Student: The target is the polyisoprenoid-binding protein YceI from Pedobacter.
Target sequence: MTKKLYQPKLPIYFRHLFVLIIICTAAGMDLHAQALYKLNGSKDNVVKISGKSNIHDWTMIAQNPVCEANFGAVSGESGVPKNLISLNFNVKAKNLKSESESMNNRTYKAIKADAYPDIDFKLREASVTPLQKNKFSVNATGTLTIAGVSKLITIQVIGEVSADNTILCTGQEKIKLTDYGIQPPSFMLGAMKVGNELTISFILNFKK
Starting binder sequence: NEKKKIIEEIEEELETLSADLRMVVEIYREVDREYRESGGNNPELESKLRRLRRIRRIIKKQMRYLESELRVLQQ

Predicted complex (target, then binder):
Amino acid sequence: MTKKLYQPKLPIYFRHLFVLIIICTAAGMDLHAQALYKLNGSKDNVVKISGKSNIHDWTMIAQNPVCEANFGAVSGESGVPKNLISLNFNVKAKNLKSESESMNNRTYKAIKADAYPDIDFKLREASVTPLQKNKFSVNATGTLTIAGVSKLITIQVIGEVSADNTILCTGQEKIKLTDYGIQPPSFMLGAMKVGNELTISFILNFKK
Amino acid sequence: NEKKKIIEEIEEELETLSADLRMVVEIYREVDREYRESGGNNPELESKLRRLRRIRRIIKKQMRYLESELRVLQQ
Repeated sequence: MTKKLYQPKLPIYFRHLFVLIIICTAAGMDLHAQALYKLNGSKDNVVKISGKSNIHDWTMIAQNPVCEANFGAVSGESGVPKNLISLNFNVKAKNLKSESESMNNRTYKAIKADAYPDIDFKLREASVTPLQKNKFSVNATGTLTIAGVSKLITIQVIGEVSADNTILCTGQEKIKLTDYGIQPPSFMLGAMKVGNELTISFILNFKK
Repeated sequence: NEKKKIIEEIEEELETLSADLRMVVEIYREVDREYRESGGNNPELESKLRRLRRIRRIIKKQMRYLESELRVLQQ
């Protein structure tokens, strides 16, 4: 009877595979879940856009931002993350709000919100530097996309680890509208002209 | 139809001016609040309020002009 010519030696591969699976499962599952942070409730998070005009300084708030951050391994003693592996930030262009609905609608036209509904920042690389026991600095380089135009920017961020293991991130960045192909708008028969430079300020609370 | 295109252009401009009018009113309210909170003696804020009132008048004048043109074209 020659048809039992070969049956793979499952026991030997199975034993090695079994050990490998156990190691990967135990290490990967807990570490991965502990490393991923998301923004907490939206009322604690602030993304503010500030600018000037020849008549009145103005602000907008980006409502309902979404951000996921992978800090990787967190130091057990300091609570400070050792690096920032990835970060994806998103806000809807039509979630930019001021106290003026007229300003909102003009902003949406200027940034082509119907064609490009998402404003994104995607991290490319970062360096993390400890500052104090619970504080750290991040130099984050990534791609900011507005109105369909992507630019590489570098942002300095200050992080602080709270007693409940949340991470508070603050920073600001200046951008120019023309860098994103956006002509600074004018209003009121040309009487109000928006400045080209904006300041983006943020306070972001991350939790697991 | 050329007359229809002119009407549509006037209507679009009136919509833009109406939005500008709402915006100048909203800014005026914000600056006026700041002026009252400062005790009502701030020359910079007073100058802003005067400028905003002037802009509002200019917008309203242009809107009345275009509304008059629209009435003539729709007869």
The structures are modelled, and every statement about binding rests on a computed interface score, not on a measurement.

Student: The starting sequence is the first working design. True or false: D20G/M23F would cost the binder some of its binding to the target?

Tutor: True, and the predicted loss is large. In the working design, binder D20, on the first helix, forms a salt bridge with target R106 and its side chain H-bonds to the backbone of M188. Binder M23, on the same helix, packs on target S102, M103, F187 and M188. The variant gives no pose reliable enough to read new contacts from. Glycine has no side chain to form the salt bridge, which probably contributes, but the two substitutions can't be separated. Neither is kept.

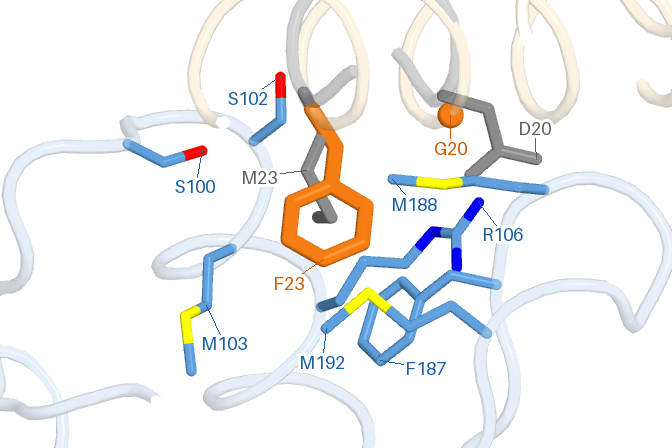
Close-up of D20G/M23F laid onto the earlier design's pose, with old side chains gray, new ones orange, and target residues including S102, M103, R106, F187 and M188 blue. These views use one predicted model apiece and draw its polar contacts as dashes; the text counts only contacts that most of the models share.

Student: So D20 and M23 stay. What consequence does A19L/I58R have for the binding of the binder to the target?

Tutor: Binding is predicted to become stronger. A19, on helix 1, offers only a backbone H-bond to target S102. L19 gives that up and packs on R106 instead. On helix 2, I58 makes almost no contact with L189, while the side chain of R58 H-bonds to that residue's backbone and packs on it. Binder D20 also picks up a contact with F187. Longer side chains at both positions probably reach more of the target, though their shares of the gain are unknown. Both substitutions join the working design.

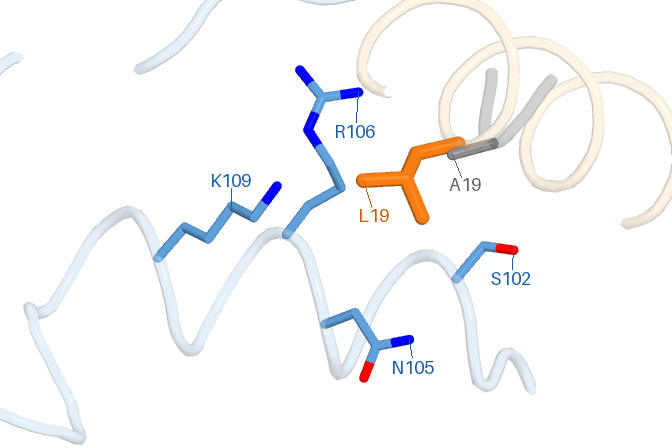
Close-up of A19L, with target residues S102, N105, R106 and K109.

Student: Now L19 is in place. Does L19F/E26K leave the binding affinity of the binder intact?

Tutor: No, predicted affinity drops sharply. Before the change, L19 packs on target R106, and E26, further along helix 1, H-bonds to S100 and packs on it. The model doesn't settle on a dependable pose for the variant, so there is no new interface to compare. Phenylalanine is bulkier than leucine, and lysine reverses the charge at 26. Either could be the problem, and the contacts can't say which. The working design keeps L19 and E26.

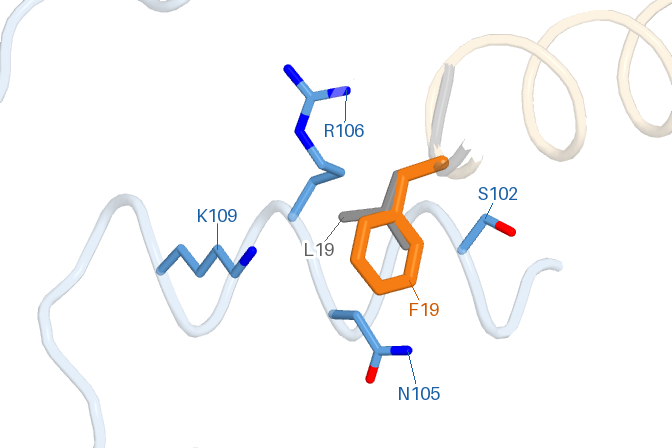
Close-up of L19F laid onto the earlier design's pose, with target residues S102, N105, R106 and K109.

Student: What about a different shape at 19, together with a change at 30? True or false: L19I/E30Y would cost the binder some of its binding?

Tutor: True, binding is predicted to weaken. I19 still packs on target R106 and adds S102, so position 19 shows no obvious damage. On the same helix, E30 H-bonds to target H56 and packs on it, although it also sits near E99, which carries the same charge. Y30 keeps the packing on H56 but not the H-bond. That lost polar contact may be part of the cost, but the pair doesn't isolate it. Both residues revert.

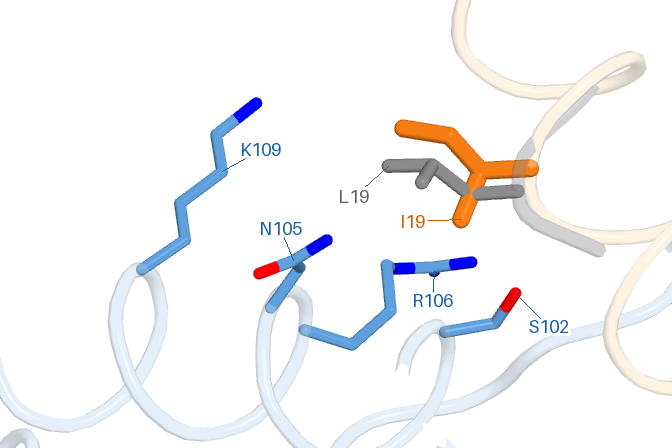
Close-up of L19I, with target residues S102, N105, R106 and K109.

Student: What consequence does V24T/E30L have for binding?

Tutor: It is predicted to become weaker. T24, on helix 1, packs on target M188 just as V24 does. L30 gives up both the H-bond and the packing on H56, and packs on E99 instead. Elsewhere, binder E26 gains H-bonds to S102 and R33 gains a salt bridge with E99, while K48 and R58 lose their H-bonds to the backbones of target I55 and L189. Leucine can't replace glutamate's H-bond to H56, which may contribute to the net loss. The working design is unchanged.

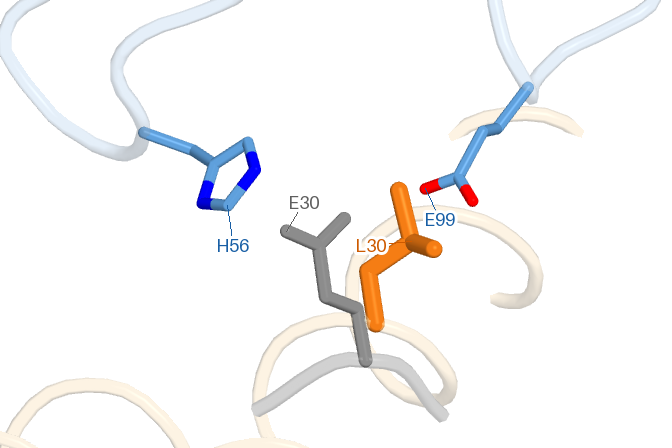
Close-up of E30L, with target residues H56 and E99.

Student: Does E15Q/L17S leave the affinity intact?

Tutor: No, affinity is predicted to drop. E15, on helix 1, has no steady contact with the target, and neither does Q15. L17 packs on target L189, and S17 loses that contact. Serine is small and polar, so it is a poor stand-in for leucine beside another leucine. That is the likelier cause, although the two substitutions were made together. Neither is carried forward.

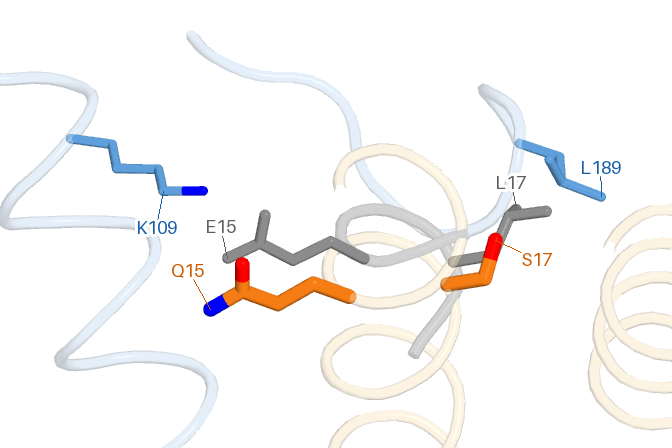
Close-up of E15Q/L17S, with target residues K109 and L189.

Student: E15 comes up again, this time with E26. True or false: E15F/E26M would cost the binder some of its binding?

Tutor: False; predicted binding is retained, at about the same level. F15 makes no steady contact either. M26 loses the H-bond that E26 makes to target S100, but it packs on both E99 and S100. That extra packing may make up for the missing H-bond. With no gain to show, the variant doesn't replace the working design, which keeps E15 and E26.

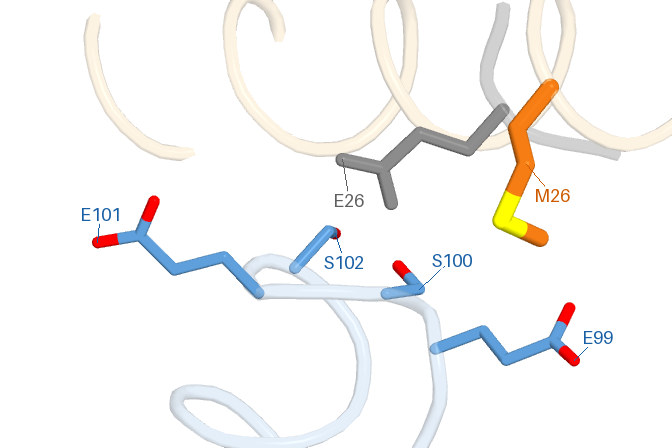
Close-up of E26M, with target residues E99, S100, E101 and S102.

Student: These next two look conservative. What consequence does I27V/R58K have for binding?

Tutor: Binding is predicted to become much weaker. Binder I27, on helix 1, packs on target H56, and R58 has its H-bond to the backbone of L189. No trustworthy pose emerges for the variant. Valine is only a little smaller than isoleucine, and lysine keeps arginine's positive charge, so the contacts don't explain such a large fall. I27 and R58 stay.

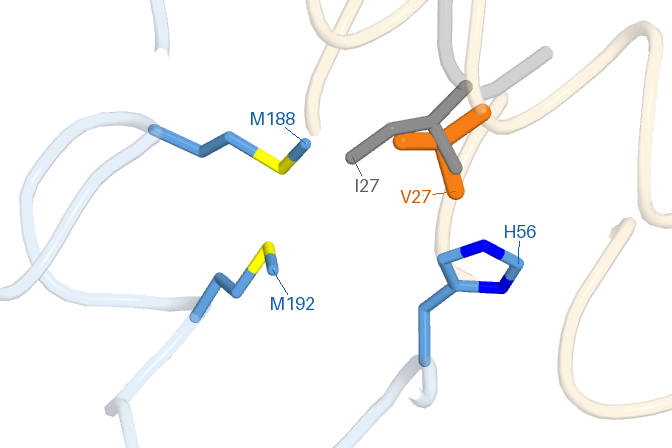
Close-up of I27V, with target residues H56, M188 and M192.

Student: Does L19M/M23L leave the affinity intact?

Tutor: Yes, predicted affinity is about the same. M19 packs on target S102 and R106, and its backbone H-bonds to S102. M23, which in the working design packs on S102, M103, R106, F187, M188 and M192, becomes an L23 that touches only M188. Gains at 19 may be offsetting losses at 23, since leucine lacks methionine's length. The working design keeps L19 and M23.

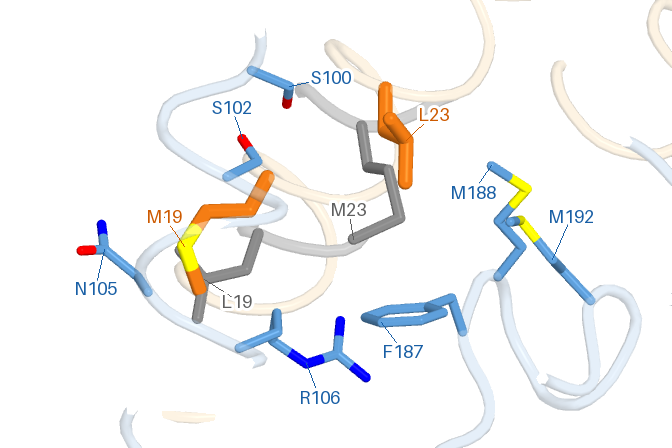
Close-up of L19M/M23L, with target residues including S102, R106, F187, M188 and M192.

Student: True or false: L19E/I55F would cost the binder some of its binding?

Tutor: True, and the predicted loss is large. L19 packs on target R106. Binder I55, on helix 2, packs on target M188 and A191. The variant has no pose firm enough to interpret. Phenylalanine is larger than isoleucine and may not fit against those two residues, but the glutamate at 19 is an equally open suspect. Both substitutions are dropped.

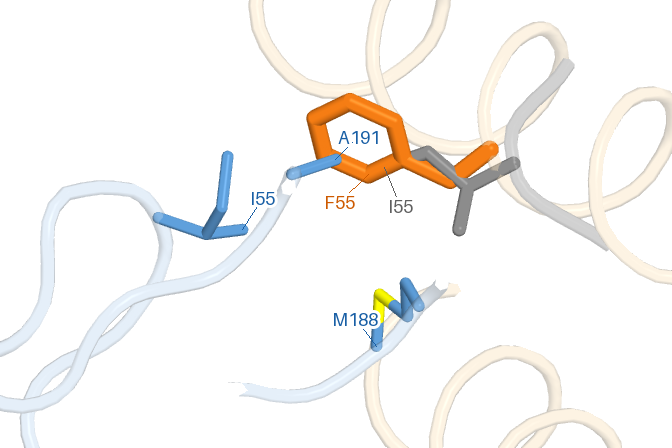
Close-up of I55F in the binder, with target residues I55, M188 and A191.

Student: E30 sits near a like charge, so reversing it is interesting. What consequence does I27F/E30R have?

Tutor: Binding is predicted to become much weaker. I27 packs on target H56, and E30 H-bonds to H56 while lying close to E99. Arginine would turn that like-charge pair into an attractive one, yet any such benefit doesn't rescue the variant, whose pose can't be relied on. Position 27 may have a narrow size tolerance, as the smaller valine also appeared in a variant that fell sharply. Both times a second substitution was present. I27 and E30 remain.

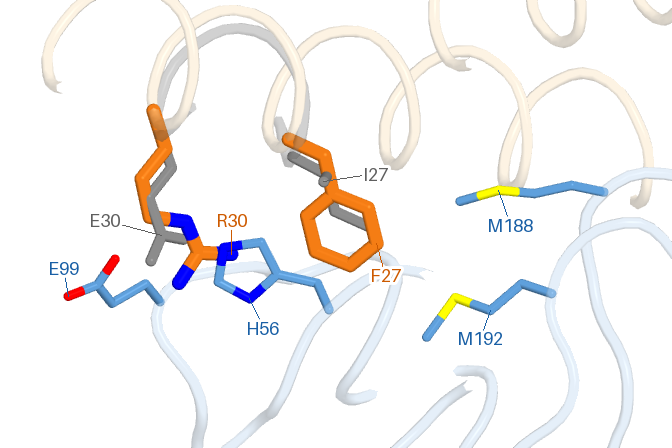
Close-up of I27F/E30R, with target residues H56, E99, M188 and M192.

Student: Does E26F/I59R leave the affinity intact?

Tutor: No, predicted affinity drops sharply. E26 makes its H-bond to target S100, and binder I59, on helix 2, packs on M188. The modelled pose is too uncertain to show what replaces them. Putting a charged arginine where a hydrophobic side chain meets a methionine is a plausible cause, but the phenylalanine at 26 can't be cleared. The working design stands.

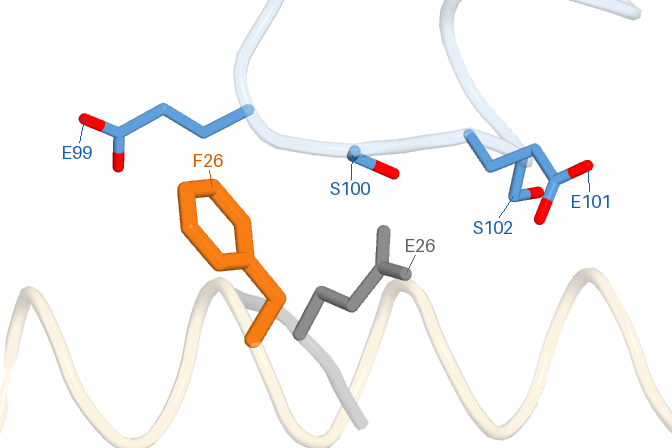
Close-up of E26F, with target residues E99, S100, E101 and S102.

Student: True or false: M23W/E26M would cost the binder some of its binding?

Tutor: False; it is predicted to gain binding. W23 H-bonds to target E99 and packs on S100, M103, F187, M188 and M192. M26 packs on E99 but loses the H-bond to S100. Nearby, L19 reaches E101 and D20 H-bonds to S102. In exchange, D20 loses F187, E30 loses its H-bond to H56, and R58 no longer packs on L189. Tryptophan combines a large aromatic surface with the ability to H-bond, which probably suits this mixed patch. E26M came through about neutral alongside E15F, so W23 is the likelier source of the gain, though that isn't proven. Both are carried forward.

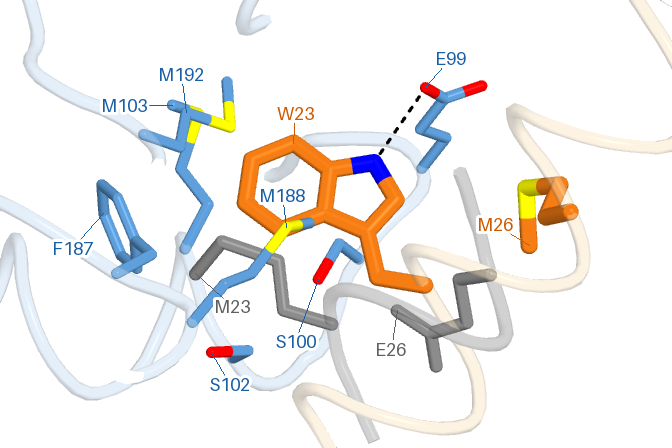
Close-up of M23W/E26M, with target residues E99, S100, S102, M103, F187, M188 and M192.

Student: With W23 and M26 in place, what consequence does N41G/E46K have?

Tutor: None to speak of; predicted binding is about unchanged. N41 lies in the loop between the helices and E46 on helix 2, and neither has a steady contact with the target before or after. Even the charge reversal at 46 hardly registers, probably because it happens away from the interface. The originals stay.

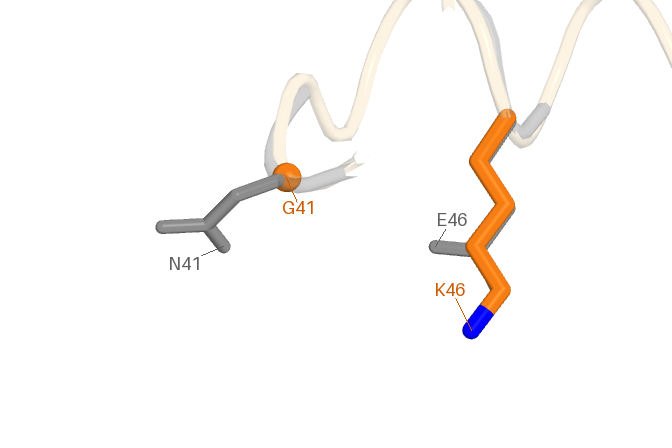
Close-up of N41G/E46K, with no target residue near enough to be drawn.

Student: Does E30F/I55F leave the affinity intact?

Tutor: No, predicted affinity drops sharply. In the current working design, E30 has only its like-charge neighbour E99 to show, while binder I55 still packs on target M188 and A191. Once more there is no dependable pose. I55F has now accompanied two sharp drops with different partners, so the extra bulk at 55 is a reasonable suspect, but it was never tested alone. Both substitutions are rejected.

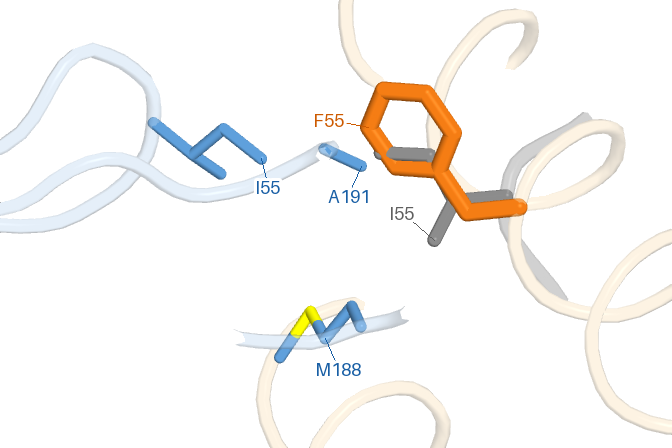
Close-up of I55F in the binder, with target residues I55, M188 and A191.

Student: True or false: T16D/V24N would cost the binder some of its binding?

Tutor: False; binding is predicted to improve. T16, on helix 1, hardly meets target R106, whereas D16 forms a salt bridge with K109. N24 packs on M188, as V24 does. D20 regains its contact with F187, and R58 packs on L189 again. The new pairing of opposite charges at 16 is the most visible reason, though N24 may also contribute. Both join the working design.

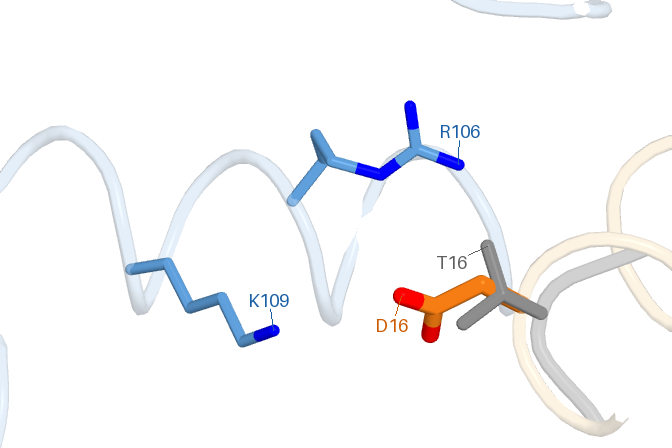
Close-up of T16D, with target residues R106 and K109.

Student: What consequence does E2N/R54E have for binding?

Tutor: None that stands out; the prediction is about the same. E2, near the start of helix 1, and R54, on helix 2, have no steady contact with the target, and nor do their replacements. R58 loses its packing on L189, but with little overall effect. The working design keeps E2 and R54.

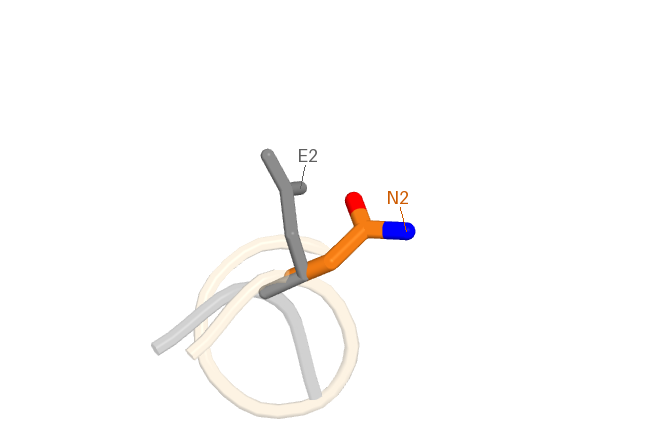
Close-up of E2N, with no target residue near enough to be drawn.

Student: Which design is the best overall, then?

Tutor: The working design that carries T16D, A19L, M23W, V24N, E26M and I58R. Its predicted binding is far stronger than the starting design's.
Final binder sequence: NEKKKIIEEIEEELEDLSLDLRWNVMIYREVDREYRESGGNNPELESKLRRLRRIRRRIKKQMRYLESELRVLQQ

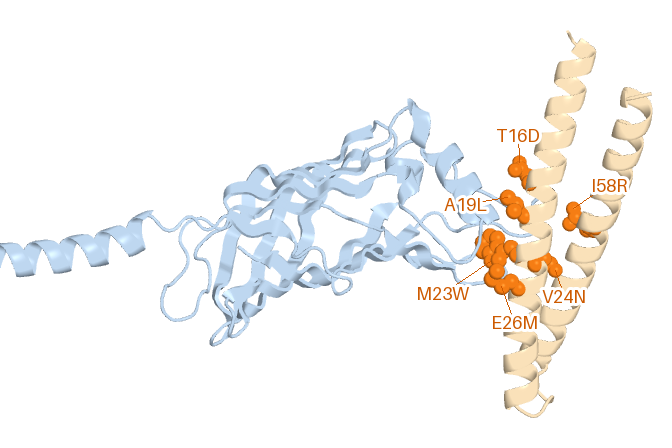
The whole final complex, with the target pale blue, the binder pale orange, and the side chains that differ from the start shown as orange spheres.

Student: What does this target want from a binder?

Tutor: The predictions favor a first helix that mixes acidic and hydrophobic side chains. Acids suit the target's basic residues: E12 and D16 pair with K109, and D20 pairs with R106 while also H-bonding to S102 and the backbone of M188. The one variant that removed D20 fell sharply, though M23 changed with it.

Hydrophobic side chains suit the surface around F187, M188, L189, A191 and M192. At 23, a broad tryptophan looks best. L17 faces L189, and serine there came with a loss. On helix 2, I55 and I59 pack on M188, and the variants with phenylalanine at 55 or arginine at 59 did badly. Position 19 favors an uncharged, flexible side chain: leucine serves well and methionine held level, while isoleucine, phenylalanine and glutamate all came in weaker variants. I27 is best left alone, since both valine and phenylalanine came with sharp drops.

At 58, an arginine that can H-bond to the backbone of L189 is favored, and lysine was in a variant that failed badly. Methionine is accepted at 26, whereas lysine and phenylalanine came with large losses. At 24, asparagine sits in the best design, while threonine was in a weaker one.

E30 is the puzzle. It lies near E99, yet every variant replacing it with tyrosine, leucine, arginine or phenylalanine did worse, always with a second substitution present. Keeping it is the cautious choice. Changes at positions that don't touch the target, such as 2, 41, 46 and 54, are predicted to matter little, so effort is better spent on the contact positions.